Designing an antibody against a peptidase C39-like domain

The target is a peptidase C39-like domain-containing protein from Erysipelotrichales.

Target sequence: MARVLNSYLFPGTSIPSADEPGYHVQTLSPDDHTQDASDTFSRRCVQNIDDGYPVFAAVDLNALYPALAHANHMVIVIGYEKNKDQITSYYIIDPYPPVQDEVHRGLKQFTAQELVRAILVNEEPAYIW

Starting antibody Fv, numbered sequentially along each chain: VH: QVHLEESGGGLVKPGGSLRLSCVASGFDPNYEGDSWIRQAPGKGLEWLSYISRDGYTISNADSMKGRFTISRDNARSSLYLQVHSLRVEDTAVYYCARASKDEDNTQLTFAHWGQGTLVTVSS VL: QSALTQPPSASGTPGQRVTISCSGSSSNVGGDSVHWYQQLPGTAPKLLIYSNSKRPSGVPDRFSGSRSGTSASLAISGLRSEDEADYYCAAYDFSQNLWVFGTGTKVTVL

Backbone model:
């Protein structure tokens, strides 16, 4: 996904280094410290969203919606709420029609802990930023 | 075939506490998680809490937060509900129910139920 | 908290068709899937219909379900005395993040 996005937004860039402009892929491992992963994700979400770009997160579907089975799922992080420099919650768009409704469509709000945990417990934890 | 057996119910005074247990046996290849669901005498079903099979995801009904805690011990194939500050209106049969994935999609349903354990809260 | 609305009772004679409605909202019944549970007197609930219209193994094809908009329906064709039970619909509410059961319908076989 990052290569396709970058080909439209930043011609000539496939997968940049972390300091370069363009979309990046962050994979995570079971060895990652949860608070460090959360802090890095938070900083990157603030940077992207403040610059007008969403973050794409791979999450475990069951971790967001207990009525649904474990599955590798994608959500689009489009906003956040802060309290004293800490993100307390994220706003996401979930493109999966079964979780949408007529009032909110795909817009959902999850706590920072809920979303980061949903990334970490996924089969292949990753996000595109 | 999955079998669920609840225990730990009984007569308790208001303000008391109980720990309900559910022991599971048998195999369901589509097993995803477990819930506690209760039914007051002559009333309908009320979902209380859910825990995923790995224990990492917990979801509670808002009305039960702070008084009811779901947990599991996978080594013992057991599900628990700790209930505190019991009130007369908590009098109910408490069921454990096992959630199974639909074969064709991601939907979970409570495909397996125990026979329930009665909690009576009376002075 | 909120329950899906069902009629409190329904009745028929053996061989008739009985239909039970279940009314919800766009965030639950209108989302994707409604499930139905049968509770025979003195017993635990049993899954009867899942994912709107599917039957588990062992459930006869005279039980059928459907969903349209924010409403769902359970039909029992060829009503039998053993169908006398309470019937509950259920759905997950994706706005409130909780499972919601219907108010229940007592089916009586006359």
């Amino acid at each position: 996904m990052a290569r396709v996005l970058n080909s439209y937004l930043f011609p000539g860039t496939s997968i940049p280094s972390a300091d370069e402009p363009g979309y990046h892929v962050q994979t995570l491992s079971p060895d990652d410290h949860t608070q460090d992963a959360s802090d890095t994700f938070s900083r990157r979400c603030v940077q992207n969203i403040d610059d007008g770009y969403p973050v794409f997160a791979a999450v475990d579907l069951n971790a967001l919606y207990p009525a649904l089975a474990h599955a590798n799922h994608m959500v689009i992080v489009i906003g956040y709420e802060k309290n004293k420099d800490q993100i307390t919650s994220y706003y996401i768009i979930d493109p999966y029609p079964p979780v949408q409704d007529e009032v909110h469509r795909g817009l959902k709000q999850f706590t920072a802990q809920e979303l980061v945990r949903a990334i970490l417990v996924n089969e292949e934890p990753a996000y595109i930023w | 075939q999955v079998h669920l057996e609840e225990s730990g119910g009984g007569l308790v005074k208001p303000g008391g506490s109980l720990r309900l247990s559910c022991v599971a046996s048998g195999f369901d290849p589509n097993y995803e998680g477990d819930s506690w669901i209760r039914q007051a005498p002559g009333k309908g079903l009320e979902w209380l809490s859910y825990i995923s099979r790995d224990g990492y995801t917990i979801s509670n009904a808002d009305s039960m937060k702070g008084r009811f805690t779901i947990s599991r011990d996978n080594a013992r194939s057991s599900l628990y509900l700790q209930v505190h500050s019991l009130r007369v209106e908590d009098t109910a049969v408490y069921y454990c129910a096992r959630a199974s994935k639909d074969e064709d999609n991601t939907q979970l349903t409570f495909a397996h139920w125990g026979q329930g354990t009665l909690v009576t809260v009376s002075s | 908290q909120s329950a899906l609305t069902q009629p409190p009772s329904a009745s028929g004679t053996p061989g008739q068709r009985v239909t039970i409605s279940c009314s919800g909202s766009s965030s639950n019944v209108g989302g994707d899937s409604v499930h139905w549970y049968q509770q025979l007197p003195g017993t635990a609930p049993k899954l009867l219909i899942y994912s709107n219209s599917k039957r588990p193994s062992g459930v006869p094809d005279r039980f059928s379900g459907s969903r349209s908009g924010t409403s769902a329906s359970l039909a029992i064709s060829g009503l039998r005395s053993e169908d006398e039970a309470d019937y509950y619909c259920a759905a997950y509410d994706f706005s409130q993040n909780l499972w919601v059961f219907g108010t229940g319908t007592k089916v009586t076989v006359l």

Every structure and binding change described here is a computational prediction, and none has been observed experimentally.

What happens if we mutate E to Q at heavy position 32 and S to W at light position 26? The pair is predicted to be harmful. In the starting design, our template, heavy E32 in CDR-H1 rests on target A69 and hydrogen-bonds to the backbone of target H70, while light S26 in CDR-L1 touches target E102. The mutant cannot be placed reliably, so we cannot tell whether lost charge or added bulk is responsible.

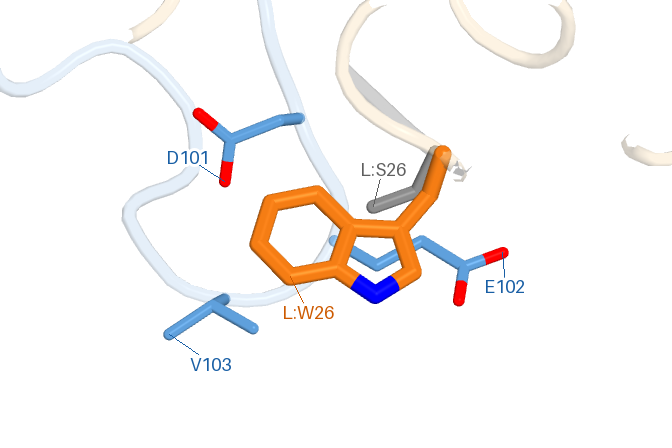
S to W at light position 26 near target D101, E102 and V103, with the old side chain gray, the new one orange and the target's residues blue. Throughout, dashed lines are the polar contacts of just the one model drawn; only those that persist from model to model count as bonds in the text.

How about T to W at heavy position 57 with D to F at light position 32? This is predicted to be severely damaging. Heavy T57 in CDR-H2 lies against target A63, and light D32 in CDR-L1 against target P98. Large rings might crowd either spot, but no trustworthy arrangement emerges to confirm that.

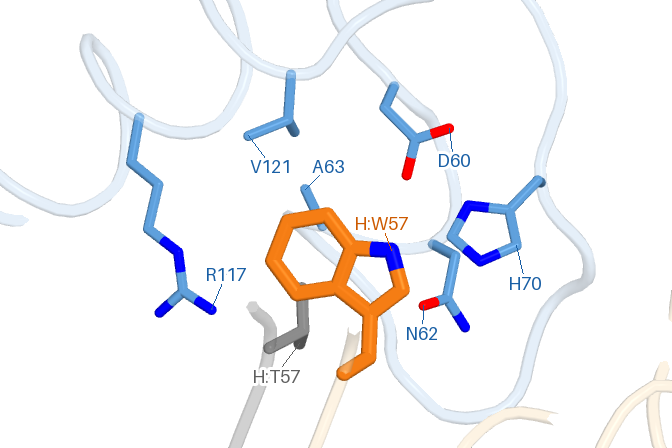
T to W at heavy position 57, with target N62, A63, R117 and V121.

What follows from R to D at heavy position 53 and D to G at light position 32? The combination is predicted to be advantageous. Heavy R53 in CDR-H2 only grazes target H70, whereas aspartate, a good acceptor, hydrogen-bonds to it. Light G32 gives up the hold on target P98, though shedding a charge beside a nonpolar ring may be useful. Heavy T57 also gains a hydrogen bond to target N62, while light Y92 leaves target P66. Both mutations enter the template.

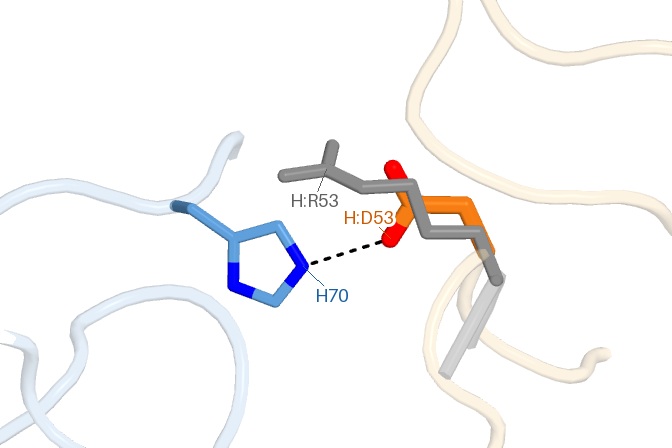
R to D at heavy position 53, beside target H70.

Suppose we change D to E at heavy position 54 and K to G at heavy position 101? The round is predicted to be damaging. Either acid at heavy 54 hydrogen-bonds to target H70, but glycine removes the CDR-H3 lysine's packing against target A69. Heavy T106 also loses target L61 and Y96, and heavy T57 its bond to target N62. Glycine may loosen the loop, though its effect is not isolated.

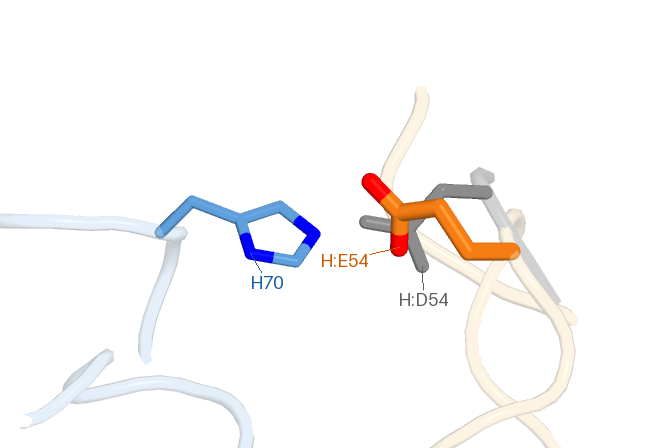
D to E at heavy position 54, beside target H70.

What of E to L at heavy position 32 and S to A at light position 26? Together they are predicted to be harmful. Leucine still meets target A69, but its hydrocarbon side chain cannot bond to the backbone of target H70. Heavy D53 loses its bond to that histidine too, and light A26 merely skims target D101 and E102. Light Y92 gains contact with target Y65 and P66, apparently without making up the loss.

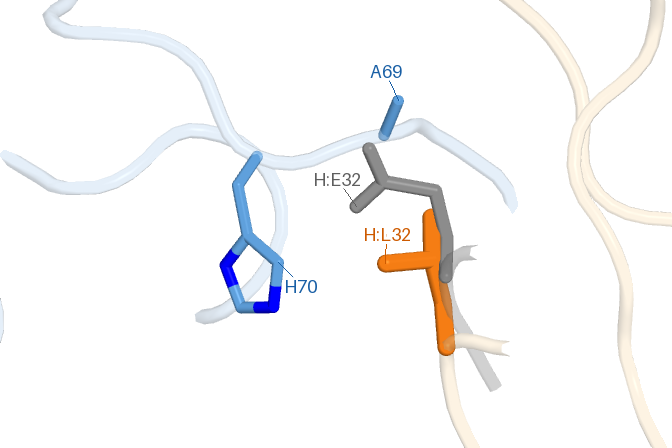
E to L at heavy position 32, with target A69 and H70.

Where do L to I at heavy position 108 and F to W at light position 94 take us? They are predicted to be tolerated, with little net change. Like the CDR-H3 leucine, isoleucine covers target A67, L68 and A69 and keeps a backbone hydrogen bond to A67. Like the CDR-L3 phenylalanine, tryptophan meets target Y65, L68 and V99. These nonpolar patches seem to accept similar substitutes, although heavy Y50 loses its bond to target N62. The template stays.

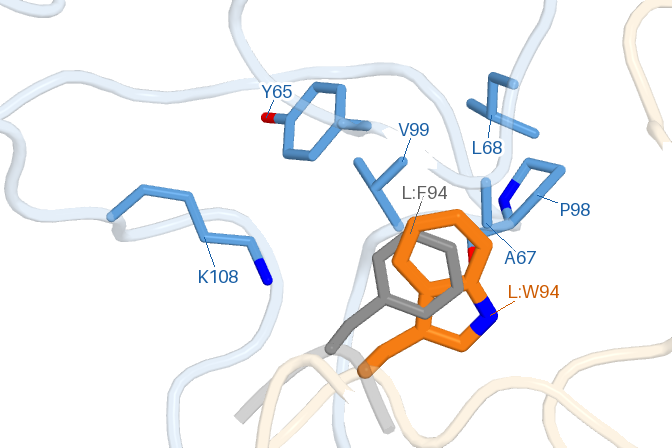
F to W at light position 94, with target Y65, L68 and V99.

And G to I at light position 31 with Y to W at light position 92? This round is predicted to be helpful. In CDR-L1, glycine hardly reaches target P98 and Q100, while isoleucine settles against target V99, Q100 and D101. In CDR-L3, tyrosine covers target A67, and the broader tryptophan adds P66. The extra buried surface plausibly outweighs small losses, including light F94's contact with target L68. Both mutations are carried forward.

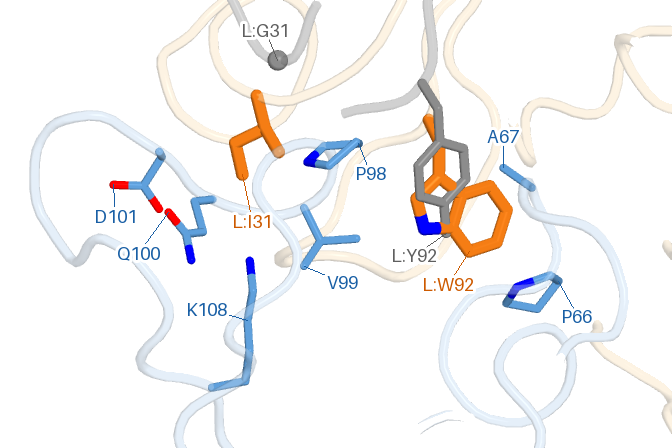
G to I at light position 31 and Y to W at light position 92, with target P66, A67, V99, Q100 and D101.

What should we expect from Y to S at heavy position 50 and W to L at light position 92? The pairing is predicted to be very harmful. Heavy Y50 in CDR-H2 hydrogen-bonds to target N62 and, like light W92, leans on target P66. Aromatic rings pack well against proline, so removing both may strip away an anchor, but the mutant's position is too uncertain to check.

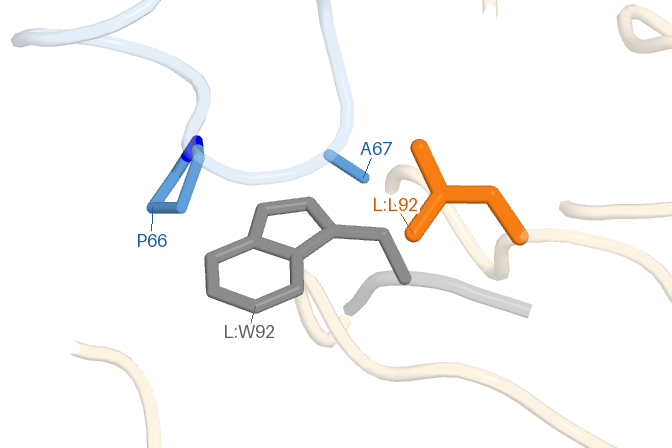
W to L at light position 92, with target P66 and A67.

How does the template respond to E to Y at heavy position 32 and G to R at light position 32? The change is predicted to be strongly damaging, and no dependable complex results. Tyrosine replaces the acid that bonds to target H70's backbone, and arginine fills the space beside target P98. Phenylalanine at light 32 also accompanied a steep fall, hinting that room there is limited.

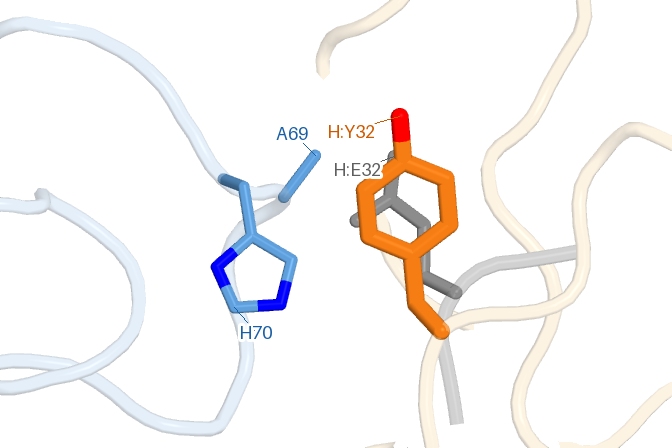
E to Y at heavy position 32, with target A69 and H70.

What about T to L at heavy position 106 and W to Y at light position 92? These are predicted to be harmful. Heavy T106 in CDR-H3 touches target L61 and Y96 and hydrogen-bonds to the latter. Leucine, lacking a hydroxyl, rests on target A69 instead, retaining the backbone bond to it. Light Y92 still covers target P66 and A67 and adds Y65, so the contacts do not settle which mutation costs more.

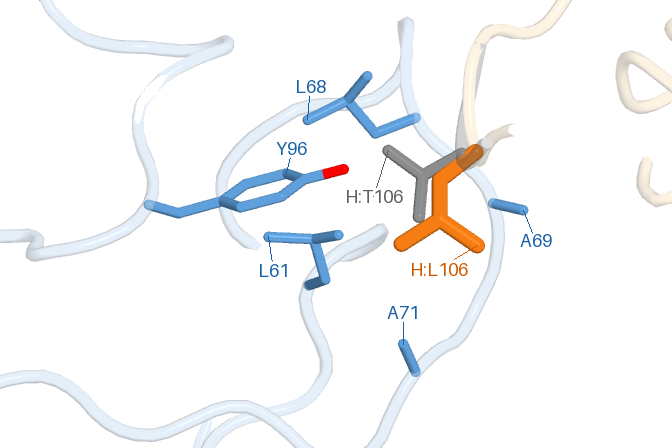
T to L at heavy position 106, with target L61, A69 and Y96.

Now what if T to L at heavy position 106 comes with A to L at heavy position 99? This combination is predicted to be advantageous, and becomes the template. Heavy L106 makes the same trade as before, while heavy 99 in CDR-H3 has no lasting target contact with either side chain. The contacts leave the gain unexplained: heavy L99 may support the loop, or keeping light W92 may matter. The previous round alone would have given a misleading view of heavy L106.

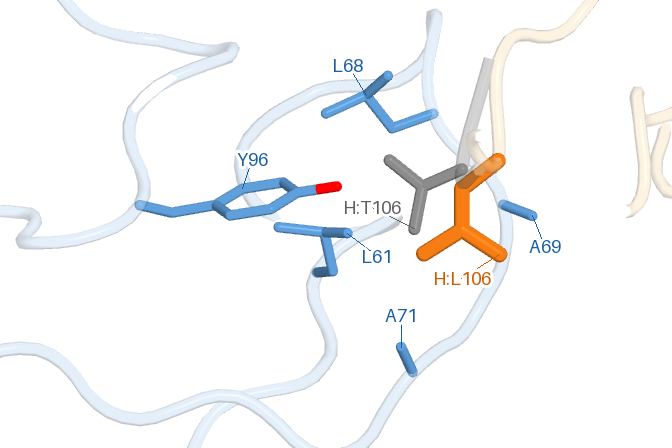
T to L at heavy position 106, with target L61, L68, A69 and Y96.

What comes of D to E at heavy position 104 and S to G at light position 95? They are predicted to be harmless, bringing no clear gain. Neither position, in CDR-H3 and CDR-L3 respectively, holds the target steadily before or after, which probably explains the indifference. The template is unchanged.

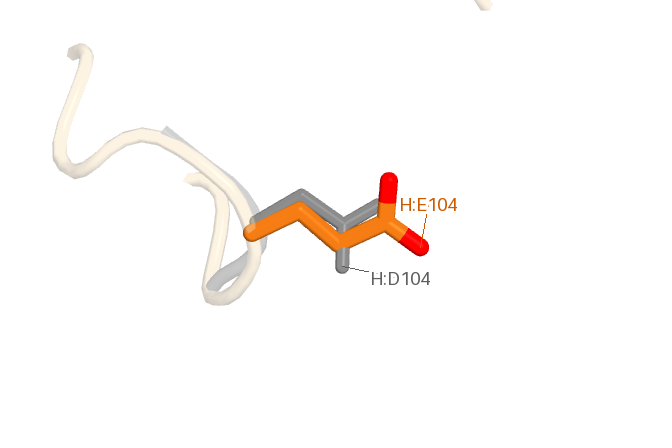
D to E at heavy position 104, with no target residue near enough to draw.

How do L to P at heavy position 106 and I to G at light position 31 fare? The two are predicted to be damaging. Proline keeps the backbone bond to target A69 and shifts its packing from that residue to target L61 and Y96. Glycine abandons target V99, Q100 and D101, a loss that may outweigh anything proline offers.

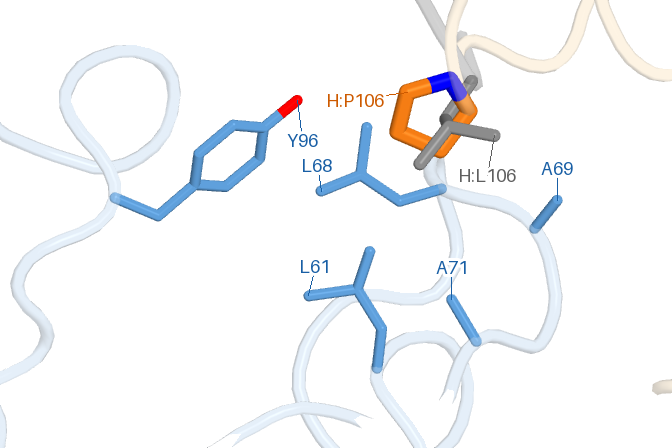
L to P at heavy position 106, with target L61, A69 and Y96.

And if I to G at light position 31 accompanies E to D at heavy position 32? The result is predicted to be harmful. Aspartate preserves glutamate's contacts and engages target H70 more fully, while glycine again vacates the patch around target V99. That shared loss points toward light I31 mattering, without proving it.

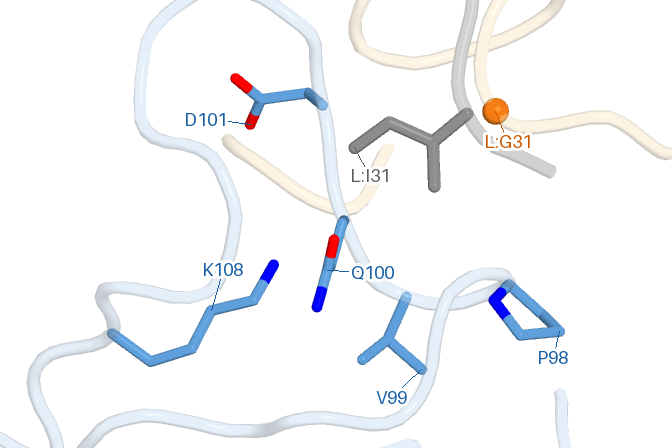
I to G at light position 31, with target P98, V99, Q100 and D101.

The best design overall is the template from round eleven, carrying heavy D53, L99 and L106 and light I31, G32 and W92. It is predicted to bind far better than the start, with moderate confidence in the modelled interface.

Final sequence: VH: QVHLEESGGGLVKPGGSLRLSCVASGFDPNYEGDSWIRQAPGKGLEWLSYISDDGYTISNADSMKGRFTISRDNARSSLYLQVHSLRVEDTAVYYCARLSKDEDNLQLTFAHWGQGTLVTVSS VL: QSALTQPPSASGTPGQRVTISCSGSSSNVGIGSVHWYQQLPGTAPKLLIYSNSKRPSGVPDRFSGSRSGTSASLAISGLRSEDEADYYCAAWDFSQNLWVFGTGTKVTVL

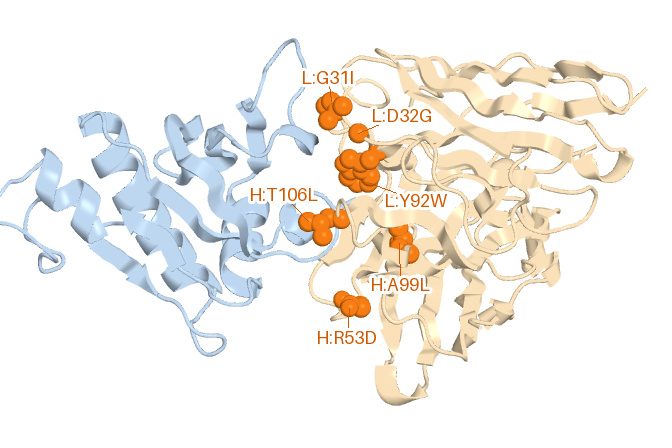
The final complex, with the target pale blue, the antibody pale orange and side chains that differ from the start as orange spheres.

So what does this target want? The predictions favor close cover of its loop from Y65 to H70: aromatics at heavy 50 and light 92, 94 and 99, leucine or isoleucine at heavy 108, and backbone bonds from heavy 106 and 108. They favor acids at heavy 32 and 53 facing target H70, a nonpolar side chain at light 31 against target V99, and leucines together at heavy 99 and 106. They disfavor bulk at light 26, light 32 and heavy 57, glycine at light 31 or heavy 101, and stripping the rings around target P66. Because every mutation came with a partner, each preference remains an inference.